The starting design is an antibody Fv that sits against a mostly helical surface of its target, a VPA1267 family protein from Pseudomonadota. All structures and outcomes here are computed predictions, and none has been measured in an assay.

Target sequence: MANGRQLSRENFETFLVWMASKSDQDFQSLESRGVLSRTKVSRECGFSKSSLDQNPHIKKALRTLESELRDRGVLPSLVKRS

Starting design: VH: QVQLVQSGAEVKKPGSSVKVSCRASGGDFFFYMVSWVRQAPGQGLEWMGGILHDFDITHYAQKFQGRVTITADASTSTAYMELSSLRSEDTAVYYCARRDFLFPGSSSGGGGSHPYWGQGTLVTVSS VL: AIRMTQSPSSVSASVGDRVTITCRASQSIRGFLAWYQQKPGKAPKLLIYSASRLQSGVPSRFSGSGSGTDFTLTISSLQPEDFATYYCQQLYVSPGTFGPGTKVDIK

Modelled complex:
């Protein structure tokens, strides 16, 4: 029986601790095309890109983080595409 | 200036329950955990559990699973830890502590550590 | 859960001494390690986060190093206010486990 809910919570906590350990300069080094590279983020967190992309809490936290980093000038302004 | 103020000391009988409060003031963060950590007399720090604010996700140390309930009330900025079926071994100082995960900057959330601690609440369990 | 150990369990030292405390994790915690100072009757105080980063307001005589499983807290020149108990905590996975503590006493 998979502990998917517990693994999802553990992955989210790992992501939060990882995020909290980064400086603005560290985040700049992870930038790719205006966003944080999901491949680099997942590699540094130690779980798959699929696990990162499919976790709704990580998705919410990443959106919030990227918005804050743009407001602070760490990430470039986002050019919206529809 | 996050400040954590805990409820006062309590004396309890074995078999009863205790509910300790932790009220936060100051600071505004998007994501944080309120952790509960206890320290028996002359002993080390023992993590009991925590609640991830804004996600309503609780984690409990296996030792306390089934006896501890951690809740939060966002309207009063207060977290609670309730420990049931008290024994003399539960006599300890109970601390709340806050982990801040979001608010990146030159000091990016203190590495997910606990920069903010309550003053501690002594719970004495005696017959 | 990740088991944390500390050594020594206590050390007697004089003002001005260099004090080194080690913390070991039962498995890799990368750099997700914090150090705390606790004085009797007081809540713990954060000293070092992310293994080596100094918390705001903490004197520069405190430094941290290490990654993976082995970590060190160093006090380069012990001051009277540094006599306390020191705890490490791993912050890589839940539950965030503390080490058993190292007491630094007057020689």
């Amino acid at each position: 029986m998979a502990n998917g809910r517990q693994l999802s919570r553990e992955n989210f906590e790992t992501f939060l601790v990882w995020m909290a350990s980064k400086s603005d300069q560290d985040f700049q080094s992870l930038e790719s095309r205006g966003v944080l590279s999901r491949t680099k983020v997942s590699r540094e967190c130690g779980f798959s890109k699929s696990s990162l992309d499919q976790n709704p809490h990580i998705k919410k936290a990443l959106r919030t983080l990227e918005s804050e980093l743009r407001d602070r000038g760490v990430l470039p302004s986002l050019v919206k595409r529809s | 200036q996050v400040q954590l103020v805990q409820s006062g000391a309590e004396v309890k009988k074995p078999g009863s329950s205790v509910k300790v409060s932790c009220r936060a003031s100051g600071g505004d963060f998007f994501f944080y955990m309120v952790s509960w950590v206890r320290q028996a007399p002359g002993q080390g720090l023992e993590w009991m559990g925590g609640i991830l604010h804004d996600f309503d996700i609780t984690h409990y140390a296996q030792k306390f699973q089934g006896r501890v309930t951690i809740t939060a009330d966002a309207s009063t900025s207060t977290a609670y830890m309730e420990l049931s079926s008290l024994r003399s071994e539960d006599t300890a100082v109970y601390y709340c502590a806050r982990r801040d995960f979001l608010f990146p900057g030159s000091s990016s959330g203190g590495g997910g550590s606990h920069p903010y601690w309550g003053q501690g609440t002594l719970v004495t369990v005696s017959s | 859960a990740i088991r944390m150990t500390q050594s020594p369990s206590s050390v007697s030292a004089s003002v001005g001494d260099r004090v080194t405390i080690t913390c070991r994790a039962s498995q890799s915690i990368r750099g997700f390690l914090a150090w705390y100072q606790q004085k009797p009757g007081k809540a713990p105080k954060l000293l070092i986060y992310s293994a080596s980063r100094l918390q705001s307001g903490v004197p520069s005589r405190f430094s941290g190093s290490g990654s993976g499983t082995d970590f060190t807290l160093t006090i380069s020149s012990l001051q009277p206010e540094d006599f306390a108990t020191y705890y490490c905590q791993q912050l890589y996975v839940s539950p965030g486990t503390f080490g058993p503590g190292t007491k630094v006493d007057i020689k």

Binder residues are marked HC for the heavy chain or LC for the light chain, and unmarked residues belong to the target. Numbering runs sequentially along each chain and follows no antibody scheme.

The heavy chain supplies most of the interface. In CDR-H1, HC F30 rests on T64 and E68, and HC F31 on A61 and T64. In CDR-H2, HC L52 meets L16, HC F55 and HC I57 together cover R9, F12, H57 and K60, and HC H59 lies against E13. CDR-H3 places HC F101 on L16 and HC L102 among M19, T64 and L65, while HC G111 makes a backbone-to-backbone hydrogen bond with A20. From CDR-L1, LC F32 covers V17 and S21, and LC R30 hydrogen-bonds to the backbone of E44. This design is the first template, and any variant that improves on the template replaces it.

Trial 1 makes HC F31Q, which comes out behind in the prediction. The phenylalanine lies against A61 and T64, whereas the glutamine variant has no dependable modelled pose, so its contacts cannot be read. A flexible, polar amide is probably a poor substitute for a ring over the methyl groups of these small residues. The template keeps HC F31.

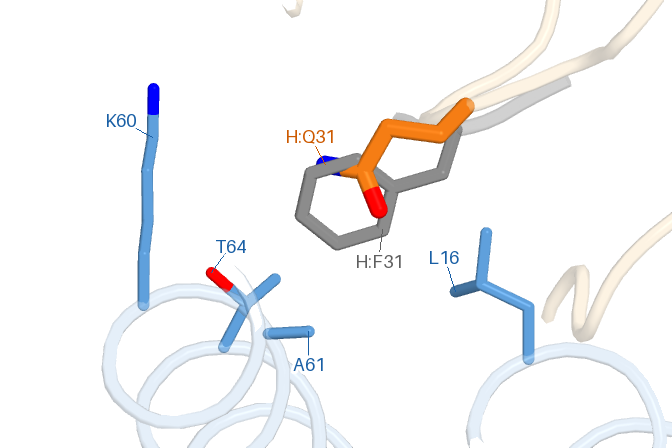
HC F31Q beside L16, K60, A61 and T64, with the old side chain gray, the new one orange and the target's residues blue. Dashes in these pictures mark polar contacts in a single prediction; some don't hold up in repeat predictions, and the text doesn't count them.

Trial 2 introduces LC S94F in CDR-L3, and the variant is predicted to bind more tightly. The serine only grazes E13, while the phenylalanine lies against it and HC H59 loses its own contact there. Glutamate has a short hydrocarbon stem beneath its charge, and the larger side chain plausibly helps by covering it. LC F94 enters the template.

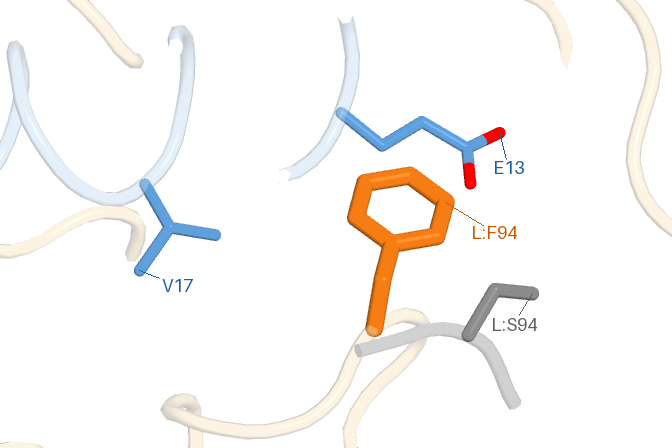
LC S94F with E13 and V17 of the target.

In trial 3, HC F29L leaves the prediction about level. Neither residue keeps a steady hold on the target, which suits a position that tolerates exchanging one hydrophobic side chain for another. HC H59 regains its contact with E13 to no evident benefit, and the mutation is not kept.

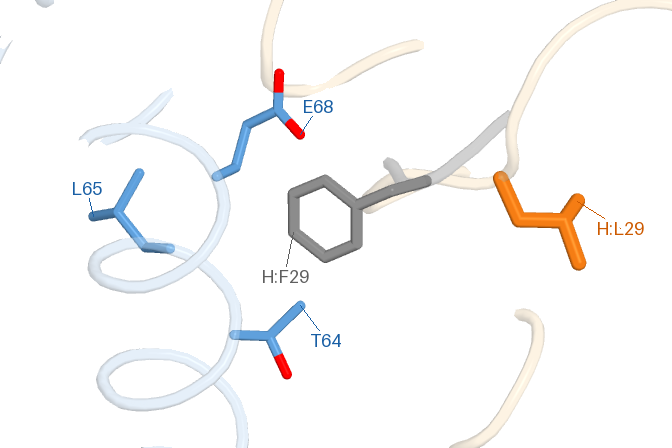
HC F29L near T64, L65 and E68.

Trial 4 tests HC G111P in CDR-H3, and it comes out far behind in the prediction. The glycine's backbone hydrogen bond with A20 gives way to proline contacts with V17 and S21, and HC L102 additionally reaches E68. Proline has no amide hydrogen to donate and cannot adopt many of the backbone shapes open to glycine. Either limitation could cost more than the new packing returns. HC G111 stays.

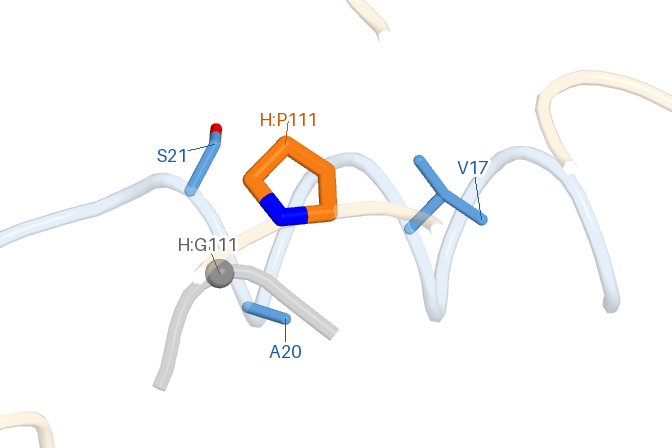
HC G111P with V17, A20 and S21.

Trial 5 combines HC I57V/F101N, and predicted binding is much weaker. In the template, HC I57 leans on F12 and H57, while HC F101 covers L16 and A20 and shares a backbone hydrogen bond with A20. The variant cannot be placed reliably on the target. Shortening the isoleucine and turning the phenylalanine into a polar amide both remove hydrophobic surface, a likely cause, but their shares cannot be separated. Neither is carried forward.

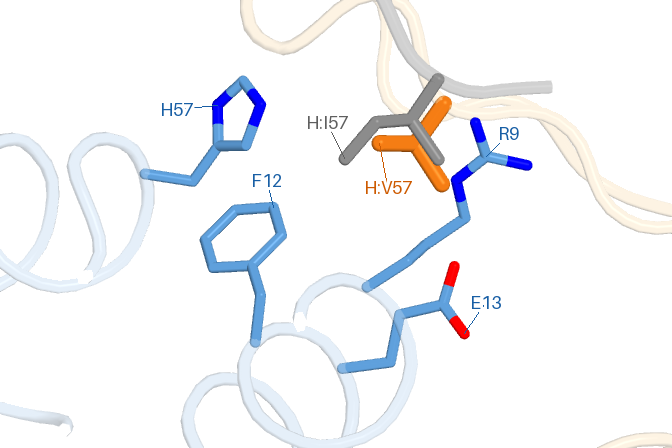
HC I57V with R9, F12, E13 and H57.

With HC G112L, trial 6 falls behind in the prediction. The glycine just brushes A20, and the leucine settles against both A20 and S21, so the contacts alone do not account for the loss. One possibility is that this glycine-rich stretch of CDR-H3 needs its flexibility more than it needs extra packing. The template is unchanged.

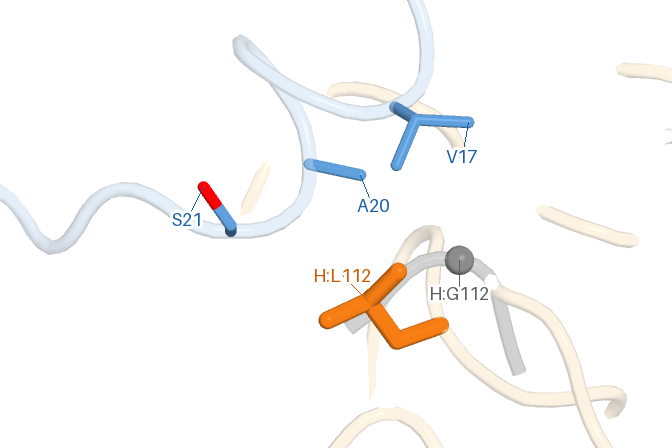
HC G112L with V17, A20 and S21.

Trial 7 pairs HC F29H with LC F94R and is predicted to bind much more weakly. HC H29 stays off the target, as the phenylalanine does. LC R94 preserves the packing on E13 and adds a salt bridge, while HC H59 returns to E13 and HC F103 reaches F27 and L65. These gains leave the result unexplained. The arginine may cost more to desolvate than its bridge repays, or the histidine may unsettle CDR-H1, but neither mutation is tested alone. Both are dropped.

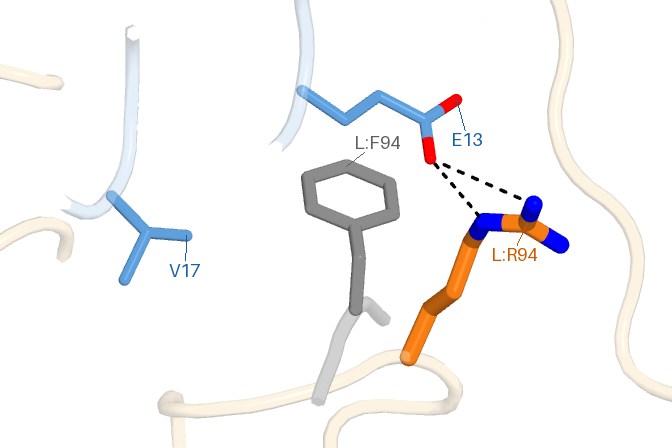
LC F94R with E13 and V17.

Trial 8 makes HC F31Y, which comes out ahead in the prediction. The phenylalanine contacts M19, A61 and T64. The tyrosine keeps A61 and T64, trades M19 for F12 and L16, and hydrogen-bonds to the backbone of A61. Elsewhere, HC F101 gains V17 and HC L102 gains T64, while CDR-H2 loosens: HC D54 loses a backbone hydrogen bond to K60, HC F55 leaves K60, and HC I57 leaves H57. Tyrosine seems to suit the site by retaining the ring that glutamine lacks and adding a hydroxyl able to pair with the target's backbone. HC Y31 joins the template.

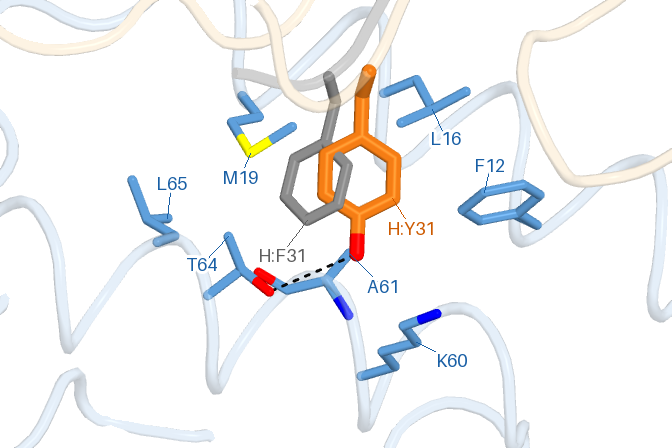
HC F31Y among F12, L16, M19, K60, A61, T64 and L65.

In trial 9, HC F101L/G105A is predicted to bind far more weakly. HC F101 spans L16, V17 and A20, but the leucine retains only L16. The pose shifts, taking HC position 105 from the fringe of E68 and R72 to the fringe of K22 and S23, and HC F30 loses T64 as HC Y31 loses F12. A smaller anchor, a less flexible loop or both could be responsible. The template keeps both original residues.

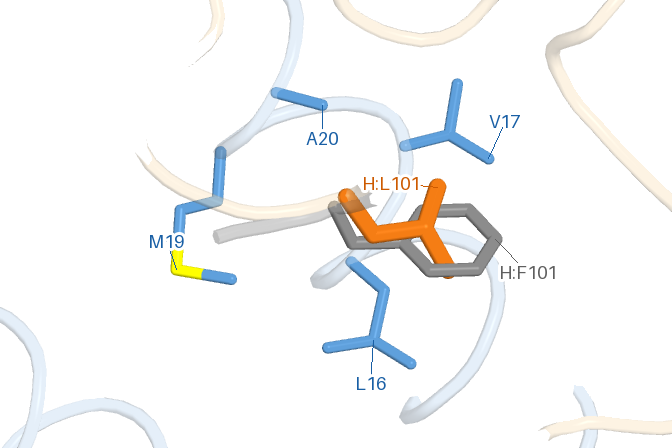
HC F101L with L16, V17, M19 and A20.

Trial 10 applies HC F30S/Y31F and comes out behind in the prediction. The serine gives up the contacts of HC F30 with T64 and E68. HC F31 returns to M19, A61 and T64, without F12, L16 or the hydrogen bond to A61. The surrounding changes from trial 8 also reverse: CDR-H2 recovers its contacts with K60 and H57, HC F101 leaves V17, and HC L102 leaves T64. This points toward loss of the tyrosine, though the trial by itself cannot clear the serine. The pair is not kept.

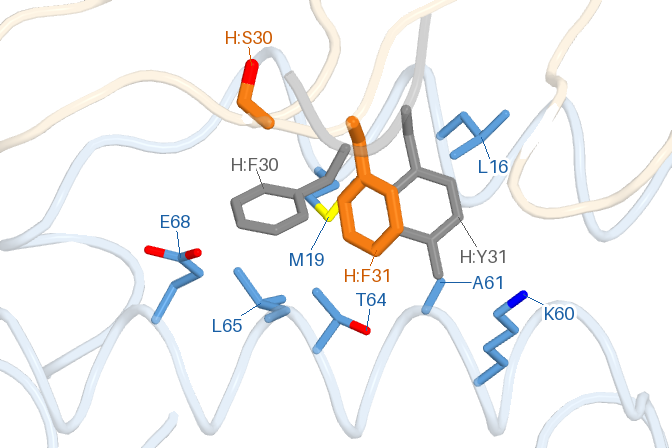
HC F30S/Y31F with L16, M19, K60, A61, T64, L65 and E68.

HC F103P, in trial 11, is predicted to bind more weakly. The phenylalanine has no lasting contact with the target, and the proline merely skims R72, so no lost contact explains the result. A proline directly before HC P104 may stiffen the loop in an unhelpful shape. The template stands.

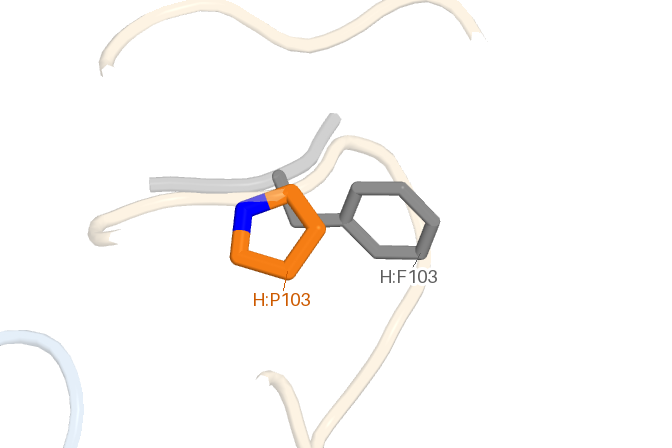
HC F103P, with no target residue close enough to be drawn.

Trial 12 takes HC F30S alone, and predicted binding is essentially unchanged. The ring's contacts with T64 and E68 disappear and the serine forms none, so that packing appears to contribute little. The loss in trial 10 is therefore more likely due to HC Y31F. With no gain to keep, the template retains HC F30.

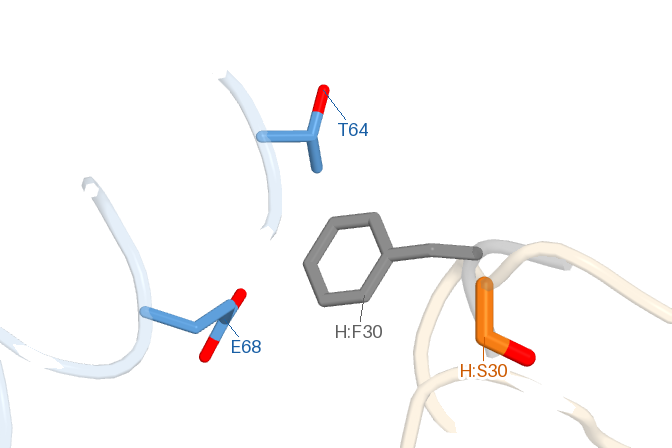
HC F30S with T64 and E68.

Trial 13 joins HC F103P/P104K, and the pair comes out ahead in the prediction. Where HC F103 has no steady contact, the proline now nestles against M19, F27 and L65, and its backbone hydrogen-bonds to R72. Where HC P104 hardly reaches E68, the lysine lies along it and forms a salt bridge. HC F101 gains a backbone hydrogen bond with A20 and HC L102 gains E68, while HC F30 leaves T64. Because HC F103P alone is unfavorable, its fit evidently depends on its neighbor. Moving the proline one place earlier may reshape the loop to meet the hydrophobic patch while presenting a positive charge to the glutamate. HC P104K is not tested alone, and both mutations enter the template together.

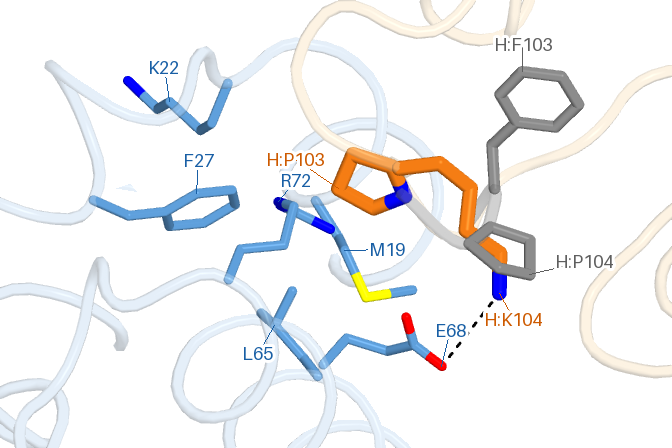
HC F103P/P104K with M19, K22, F27, L65, E68 and R72.

For trial 14, HC Y31F/G112S, the prediction is weaker binding. In this template HC Y31 packs against F12, L16, A61 and T64 without the earlier hydrogen bond. The phenylalanine exchanges F12 for K60, and HC F101 loses V17. HC S112 only brushes A20, as the glycine does. Trials 6 and 10 give grounds to suspect either mutation, and neither is kept.

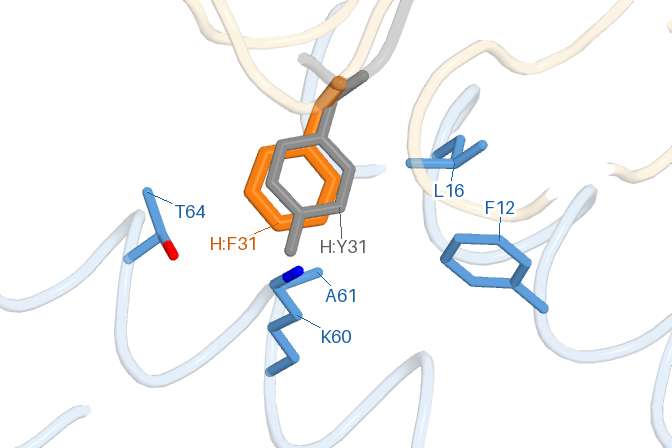
HC Y31F with F12, L16, K60, A61 and T64.

In trial 15, LC G31S comes out about even in the prediction. Neither glycine nor serine engages the target steadily at this CDR-L1 position, so the small polar addition appears to be tolerated without helping. The template keeps the glycine.

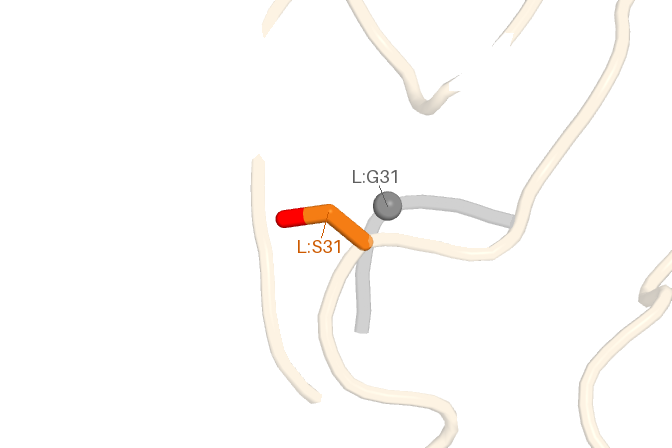
LC G31S, with no target residue near enough to be shown.

Trial 16 revisits HC F30S/Y31F on the current template, and predicted binding stays about the same. HC F30 is already out of steady contact, so the serine has little to lose. HC F31 again trades F12 for K60 but holds L16, A61 and T64. The contrast with trial 10 suggests that the tyrosine matters less once CDR-H3 grips the target differently. It also makes HC G112S the likelier cause of the loss in trial 14, although that mutation is never isolated. The template is retained.

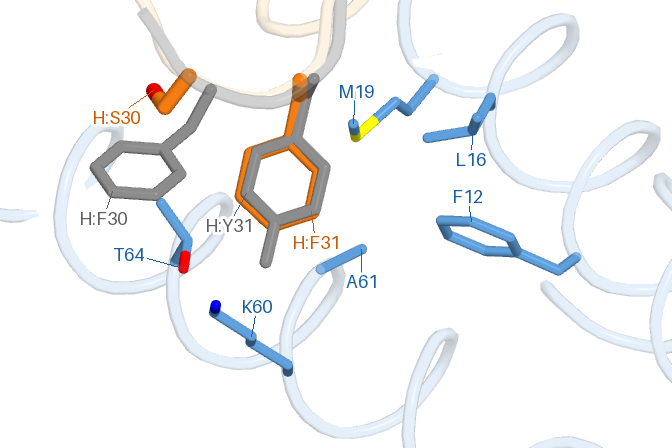
HC F30S/Y31F with F12, L16, M19, K60, A61 and T64.

The best design overall is the template from trial 13, carrying HC F31Y/F103P/P104K and LC S94F. It is predicted to bind far more tightly than the starting design, and its interface is modelled with confidence.

Final design: VH: QVQLVQSGAEVKKPGSSVKVSCRASGGDFFYYMVSWVRQAPGQGLEWMGGILHDFDITHYAQKFQGRVTITADASTSTAYMELSSLRSEDTAVYYCARRDFLPKGSSSGGGGSHPYWGQGTLVTVSS VL: AIRMTQSPSSVSASVGDRVTITCRASQSIRGFLAWYQQKPGKAPKLLIYSASRLQSGVPSRFSGSGSGTDFTLTISSLQPEDFATYYCQQLYVFPGTFGPGTKVDIK

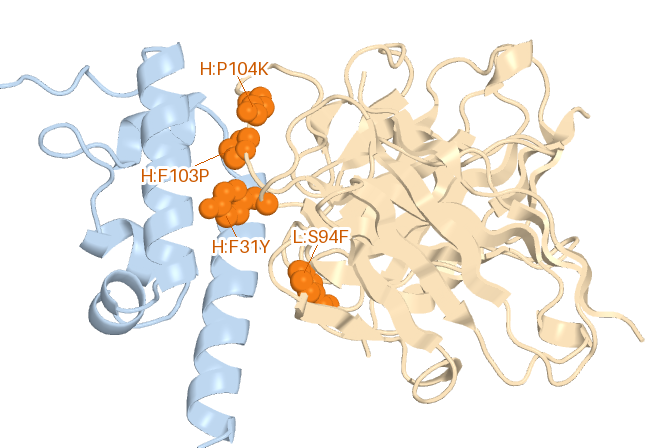
The whole final complex, with the target pale blue, the binder pale orange and the side chains that differ from the start shown as orange spheres.

On this target, the predictions favor hydrophobic coverage of the helix running through F12, L16, V17, M19 and A20, together with the patch around A61, T64 and L65. HC position 31 does best with an aromatic ring, preferably tyrosine, though phenylalanine appears adequate alongside the revised CDR-H3. HC F101 spans L16, V17 and A20 and bonds to the backbone of A20. Both variants that replace it fare much worse, each with a second mutation present. Hydrophobic side chains at HC L52, HC F55, HC I57, HC L102 and LC F32 complete the modelled core, although none is tested individually.

Around that core, the predictions favor HC P103 and HC K104 as a pair, with proline against M19, F27 and L65 and lysine bridging to E68. At E13 they favor the ring of LC F94, with HC H59 supplying a hydrogen bond in the final model. HC F30 and LC G31 accept serine, and HC F29 accepts leucine, with little predicted effect.

The predictions argue against glutamine at HC position 31, against HC F103P while HC P104 remains, and against replacing the glycines at HC positions 111 and 112, where proline and leucine respectively add contacts yet weaken predicted binding. They also give no support to arginine at LC position 94, whose salt bridge appears only in a double mutant that comes out far behind.